The binder covers a patch on a response regulatory domain-containing protein from Planctomycetota, where largely hydrophobic helix surfaces are bordered by loops rich in acidic residues.

Target sequence: MAIRIIVAEDHTLIRETLSKFLQQEEDLEVVGQAADGDAAMELTEQLQPDVVLMDVSMPPVLSGLEATRWICRTWPQVKVIALSMYANKPYVTEMLKAGARGYVLKDADFDELLSAIRTVAEGKTYVSSAVNVGAANGG

The binder is a nanobody with this starting sequence: EVQLVESGGGLVQAGGSLRLSCVASGITIGHFLMAWYRQPPGNERDWVATIWQKNVLFADSVKGRFTVSRDNAKNTLYLQMNSLEPEDTATYYCWDALEEIWGQGTLVTVSS

This is the structural model for those sequences.
Amino acid sequence: MAIRIIVAEDHTLIRETLSKFLQQEEDLEVVGQAADGDAAMELTEQLQPDVVLMDVSMPPVLSGLEATRWICRTWPQVKVIALSMYANKPYVTEMLKAGARGYVLKDADFDELLSAIRTVAEGKTYVSSAVNVGAANGG
Amino acid sequence: EVQLVESGGGLVQAGGSLRLSCVASGITIGHFLMAWYRQPPGNERDWVATIWQKNVLFADSVKGRFTVSRDNAKNTLYLQMNSLEPEDTATYYCWDALEEIWGQGTLVTVSS
């Protein structure tokens, strides 16, 4: 019934706080927290969430992109939402090509993040409006 | 240059109140997570509260005694601390998640 979520974010405070905010929603459940891309892949295998929130800037560089590619290839039912401070078309294009179904800017408000989660869980794609022009064309 | 500067710390008697300010420069606050954190003398830094837009979460140890507010026109985050106890003695830090920066801290000493 609830959308099951893994939060992947290397900053402990951000990761814990995102999880706490998401847990306030009755239709959402945070089932795991990962501090890097490797942990995100391991927890996804173990927990089989509906959605993975993936901070694309987790070190090492590109680990979020590679984890997204692996998760989406290995478990097509798992939906990945990229959480990023970058609106640049190349970043957006590469994450969507890796299989991400969502791309949300970190400076978006919480209601936008909730909308992205619910949209993606329904099987649709969500891209933050600030990057929407041209992003869906692929790259 | 992006900076967070805390102020308002000082010496206060137990049971008293204090209001801390965190003024941001080089960024506009209010979009993503901002937090208050504290480090008691000789201890690790502990989470106090986080604000995301209008939503605020508190650590259990301060719930009901502390409140957080933001004045976007002044680009300032506030921590209102009431019913202070000696255990609240700490250096208080402001943190911005988007820029991943800390302030320098402001010392709060609560005497019995």

Residues are numbered sequentially along each chain, not by an antibody scheme. All structures and binding effects here are computed, so experiments might tell a different story. Each variant is built on and compared with the template, the best design so far.

Binding is evaluated for H31K+T50N+A97V, which is predicted to hurt it badly. In the template, Thr50 rests on the target's Thr17 and Phe21, Ala97 meets Ile14, and His31 grazes Asp107. The variant cannot be placed reliably, and no single swap can be blamed.

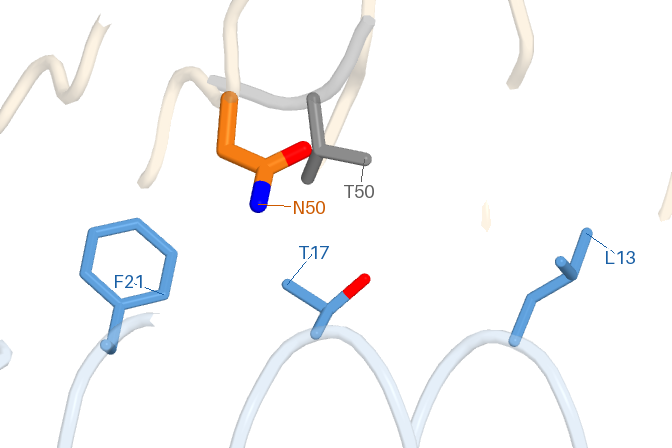
T50N near target Leu13, Thr17 and Phe21, with the old side chain gray, the new one orange and target residues blue. Here and below, any dashes link polar atoms that lie close in one sampled model; some don't hold up in repeat predictions, and the text doesn't count them.

The F32P+L33F+L98V variant is expected to bind far less tightly than the template. In CDR1, Phe32 originally covers target Ile14 and Lys106, and Leu33 lies along Ile14, Thr17, Leu18 and Phe21; CDR3's Leu98 skims target Met85 and Lys106. Proline might distort CDR1, but there is no dependable bound structure to check.

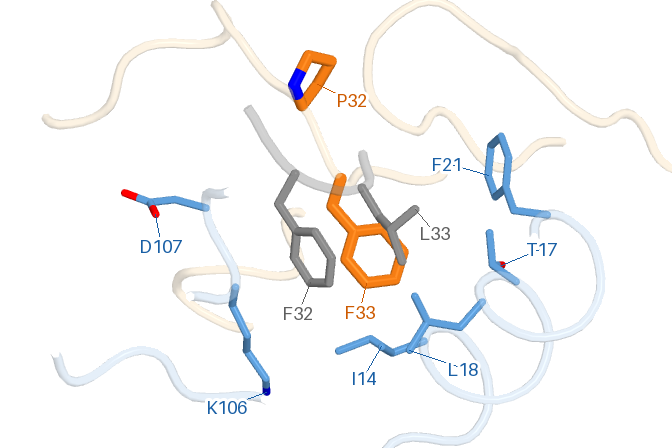
L33F and F32P, overlaid on the template's pose, near target Ile14, Thr17, Leu18, Phe21 and Lys106.

For predicted binding, F32G is strongly detrimental. Glycine removes the ring that lies against target Ile14 and Lys106, and the binder's placement becomes uncertain. This template may need that packing, or a stiffer backbone than glycine gives.

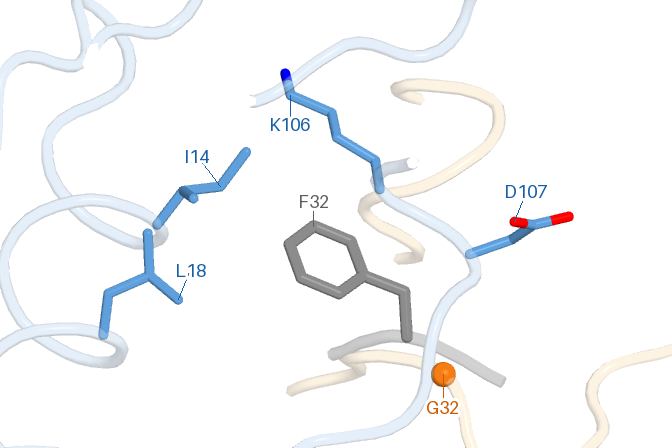
F32G, overlaid on the template's pose, near target Ile14 and Lys106.

From what the model says, N55H likely diminishes binding. Asn55 in CDR2 only brushes target Phe21 and Phe110, and the variant has no trustworthy pose, so the contacts leave the loss unexplained.

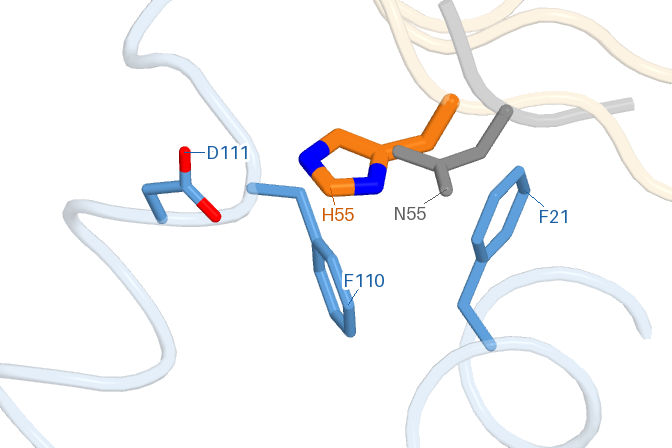
N55H beside target Phe21, Phe110 and Asp111.

For L98W, the computed verdict is improved binding. Where leucine hardly reaches the target, the broad indole settles against Met85, Lys106 and Asp107. The added packing apparently outweighs a lost hydrogen bond between binder Glu100 and target His11. This variant becomes the template.

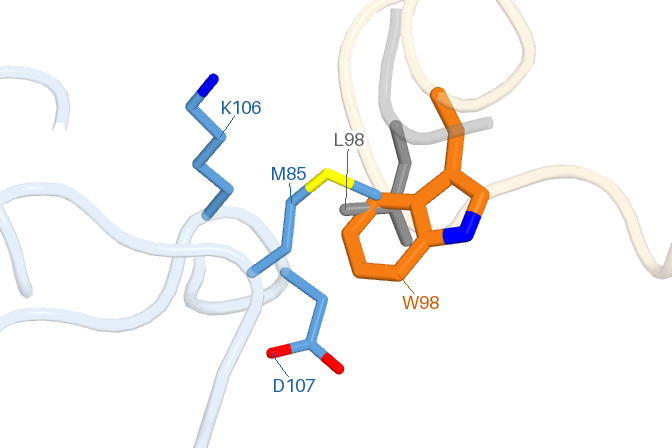
L98W beside target Met85, Lys106 and Asp107.

The model suggests that N55H+A97L+E100R leaves affinity higher than before. Glu100 only touches target His11, whereas Arg100 also reaches Ile14 and forms salt bridges with the target's Glu9, Asp10 and Asp55. A positive charge plausibly suits this acidic cluster, despite target Lys106 nearby. Leu97 extends alanine's contact with target Ile14 to Thr17, and His55 keeps target Phe21 while adding Phe110 and a hydrogen bond to Asp111. Meanwhile, binder Trp98 gains Ile14 as CDR1's Phe32 and Leu33 release it.

All three swaps carry forward. Since N55H alone is unfavorable in the starting design, either its new context suits it or its partners compensate.

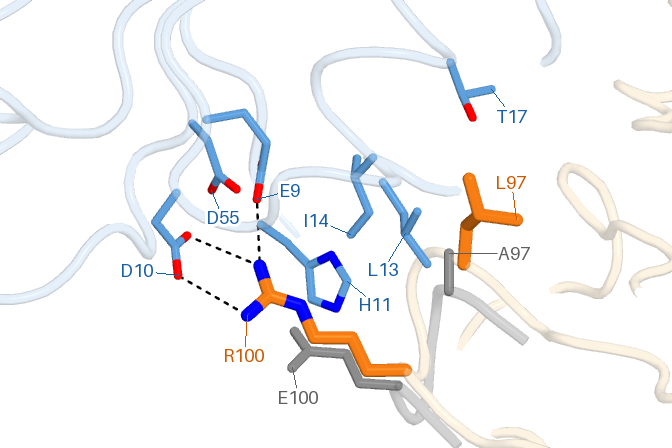
E100R and A97L near target Glu9, Asp10, Ile14, Thr17 and Asp55.

When H55F is evaluated, predicted binding suffers greatly. Phenylalanine still meets target Phe21, Phe110 and Asp111 but cannot make histidine's hydrogen bond to the aspartate. Leaving that carboxylate beside a nonpolar ring is the likely cost.

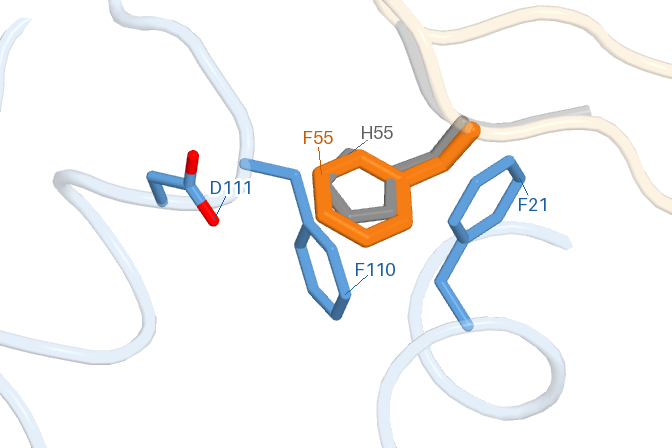
H55F beside target Phe21, Phe110 and Asp111.

The Q53G+K54R+E99N variant is modelled as binding more tightly than the template. Arg54 turns lysine's glancing contact with target Asp111 into a salt bridge. Gly53 largely gives up glutamine's contact with target Asp109, which binder His31 picks up, and Asn99 just reaches target Met85, where glutamate had no steady partner. The bridge and the removal of a negative charge may both suit this acidic surface. All three swaps join the template.

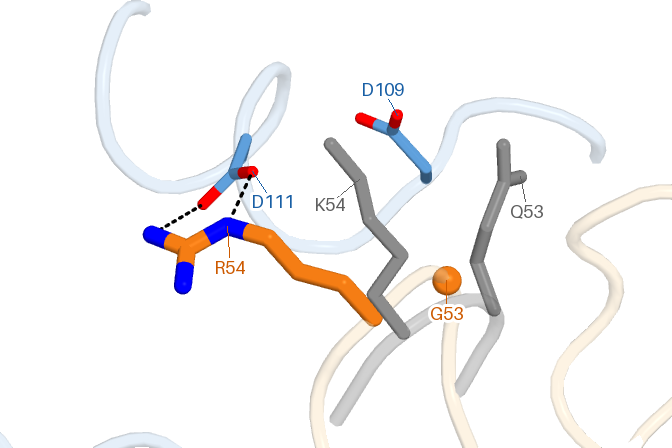
Q53G and K54R near target Asp109 and Asp111.

T50L+W52I+L97F is highly detrimental to computed binding. Trp52 in CDR2 spans target Leu18, Phe21, Asp109, Phe110 and Leu113 and hydrogen-bonds to the Ala108 backbone; isoleucine retains only Phe21 and Phe110. Leu50 adds target Thr17 and Lys20, and Phe97 adds Leu13, but binder Tyr37, Trp47 and Trp95 lose contacts. Extra bulk elsewhere seems a poor substitute for the indole.

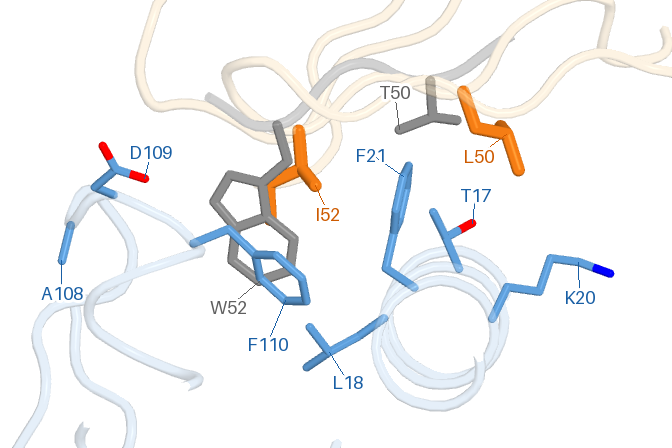
W52I and T50L near target Thr17, Leu18, Phe21, Ala108 and Phe110.

According to the model, H31R likely has little effect on binding. His31 hydrogen-bonds to the backbone of target Asp107 and leans on Ala108 and Asp109. Arginine keeps Asp109 and forms a salt bridge with Asp107, apparently an even trade. The template keeps histidine.

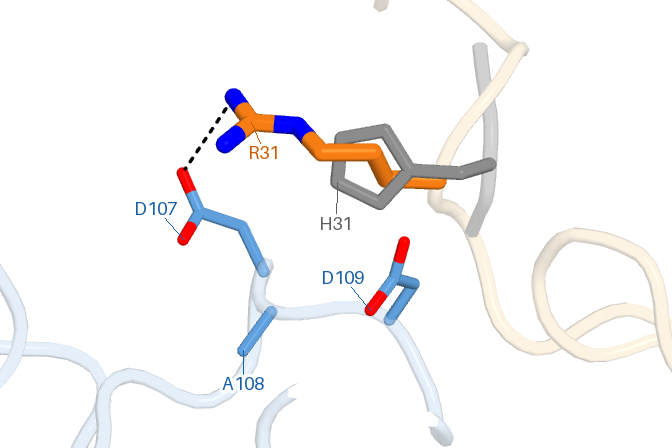
H31R beside target Asp107, Ala108 and Asp109.

For L33F+L57W+R100K, the prediction is weakened binding. Arg100 bridges target Glu9 and Asp10, while lysine holds only Asp10 of the pair. Trp57 gains target Phe110 and a hydrogen bond to Gln24 but drops leucine's contact with Lys20. Phe33 engages target Thr17 and Leu18, yet binder Trp52 and His55 both lose Phe21. The disturbed CDR2 packing could matter as much as the missing bridge.

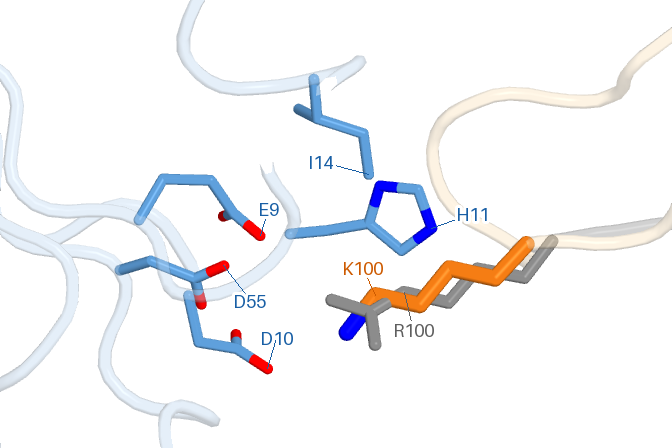
R100K near target Glu9, Asp10, His11 and Ile14.

The model suggests that H31T+F58Y+R100Q leaves affinity about where it was, and the template stands. Thr31 keeps only target Asp109, and binder position 58 has no steady contact with either ring. Gln100 retains target His11 but loses the salt bridges. The contacts do not explain why this costs so little, and they caution against crediting arginine alone for the earlier gain.

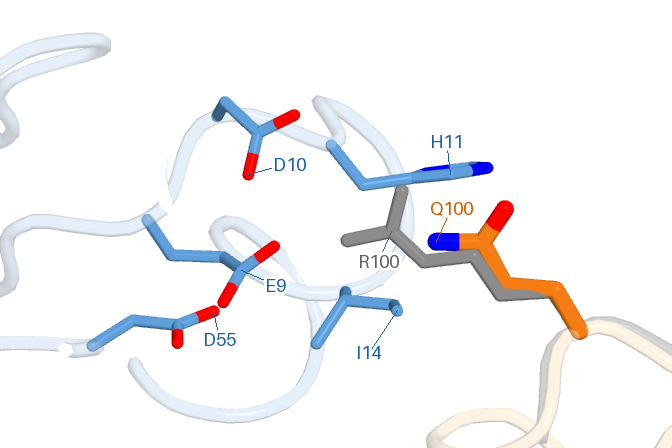
R100Q near target Glu9, Asp10 and His11.

Binding is evaluated for W52E+H55W+W95E, which is predicted to damage it severely. Glu52 hydrogen-bonds to the backbone of target Phe110 but abandons Leu18, Phe21 and Leu113. In CDR3, Glu95 loses tryptophan's hold on target His11, Leu13 and Ile14. Trp55 spreads to target Gln24 and Leu114 but lacks the bond to Asp111. Carboxylates are probably ill suited to a hydrophobic surface with an acidic rim.

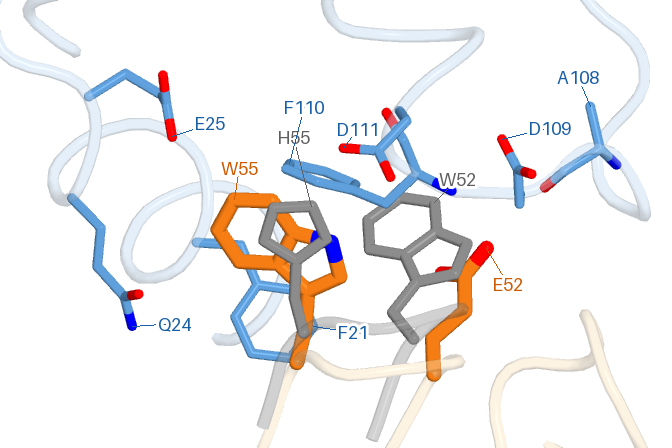
W52E and H55W near target Phe21, Gln24, Asp109, Phe110 and Asp111.

The W98L variant is expected to bind much less tightly than the template. Trp98 by now lies against target Ile14, Leu18 and Lys106 and donates a hydrogen bond to the Lys106 backbone. Leucine reaches only Met85 and Lys106, and its side chain has no donor. This lone reversal supports the value of tryptophan in a second setting.

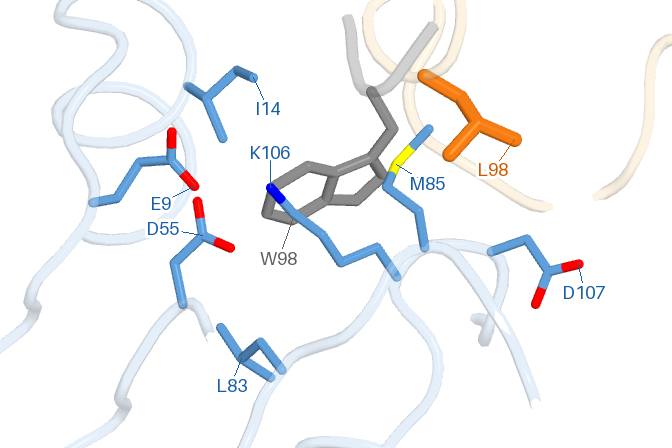
W98L near target Ile14, Met85 and Lys106.

For modelled binding, W52R+G53Y+L57W is very harmful. No convincing complex emerges, so the new contacts are unknown. The swaps remove the Trp52 indole, put a ring where Gly53 grazes target Asp109, and enlarge Leu57, which sits on target Lys20, Phe21 and Gln24. Lost packing and crowding are both possible causes.

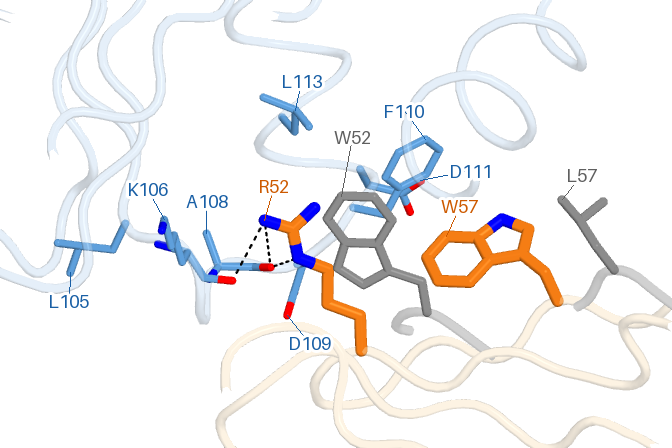
W52R and L57W with target Ala108, Asp109, Phe110 and Leu113.

From what the model says, L33M+W52F+L57D likely diminishes binding sharply. Phe52 preserves much of tryptophan's footprint but misses target Leu113 and the Ala108 hydrogen bond. Asp57 gains a salt bridge to target Lys20, yet loses Gln24 and sets a charge against Phe21. Met33 makes fuller contact than leucine, along target Ile14, Thr17 and Leu18, evidently without making up the difference.

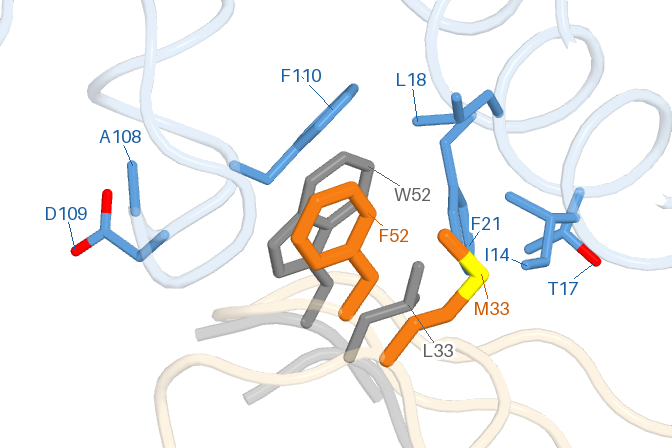
W52F and L33M near target Ile14, Leu18, Phe21, Ala108 and Phe110.

For F32A+R54K+H55R, computed binding is essentially unchanged, so the template stays. Ala32 loses target Asp107 and Lys54 loses the bridge to Asp111. Arg55, however, keeps target Phe21 and Phe110 while bridging Glu25 and Asp111, which may compensate. Unlike phenylalanine, it still offers the aspartate a polar partner.

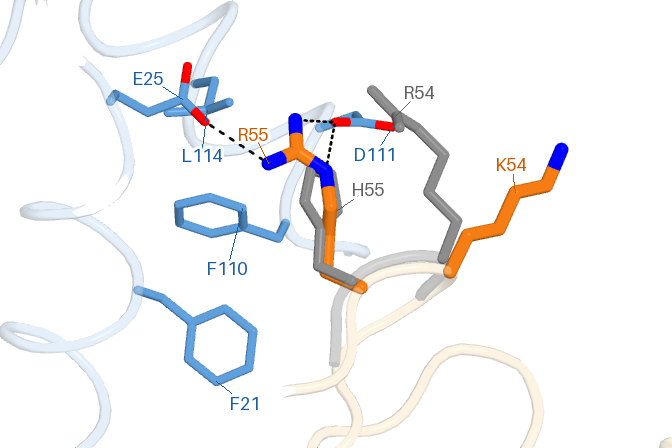
H55R and R54K near target Phe21, Glu25, Phe110 and Asp111.

The model suggests that H31T+F32A+L33F leaves affinity roughly as before, and the swaps are not kept. Thr31 preserves the hydrogen bond to the backbone of target Asp107, Ala32 loses contact, and Phe33 covers target Thr17, Leu18 and Phe21 more fully than leucine. Binder Trp47 loses target Lys20, and Trp98 loses Leu18. The Phe32 ring seems dispensable here, perhaps because Trp98 now covers target Ile14, or because alanine suits the loop better than glycine or proline.

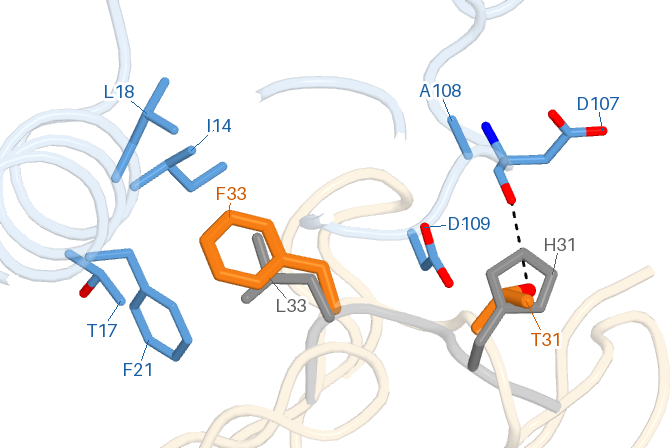
H31T and L33F near target Thr17, Leu18, Phe21, Asp107 and Asp109.

The best design overall carries Q53G+K54R+N55H+A97L+L98W+E99N+E100R. It is predicted to bind far better than the start, with a confidently modelled interface.

Final sequence: EVQLVESGGGLVQAGGSLRLSCVASGITIGHFLMAWYRQPPGNERDWVATIWGRHVLFADSVKGRFTVSRDNAKNTLYLQMNSLEPEDTATYYCWDLWNRIWGQGTLVTVSS

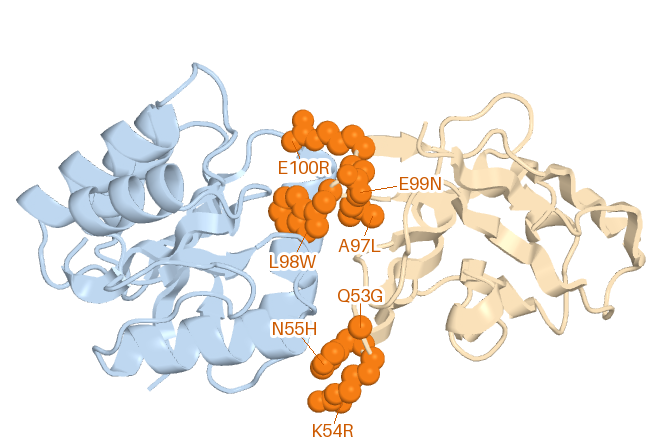
The whole final complex, with the target pale blue, the binder pale orange and side chains that differ from the start as orange spheres.

The predictions favor a binder anchored by tryptophans that combine broad packing with a hydrogen bond to the target's backbone. Trp98, over target Ile14, Leu18 and Lys106, has the cleanest support. Trp52, among target Leu18, Phe21, Phe110 and Leu113, also appears central: every variant replacing it fares far worse, though each carries other swaps. Around these, the favored design keeps hydrophobic Trp95 and Leu97 on the target helix bearing Leu13, Ile14 and Thr17, and Leu57 against target Phe21.

At the acidic rim, the predictions favor hydrogen-bond donors and positive charge. Binder position 55 does well with histidine or, in combination, arginine facing target Asp111. The binder's Arg54 and Arg100 supply salt bridges, although some variants hold level without them, and position 31 accepts histidine, arginine or threonine. The choices to avoid are phenylalanine at 55, leucine at 98 and glycine at 32, along with, on the evidence of combined swaps, proline at 32, smaller or charged residues at 52, and acids at 57 or 95.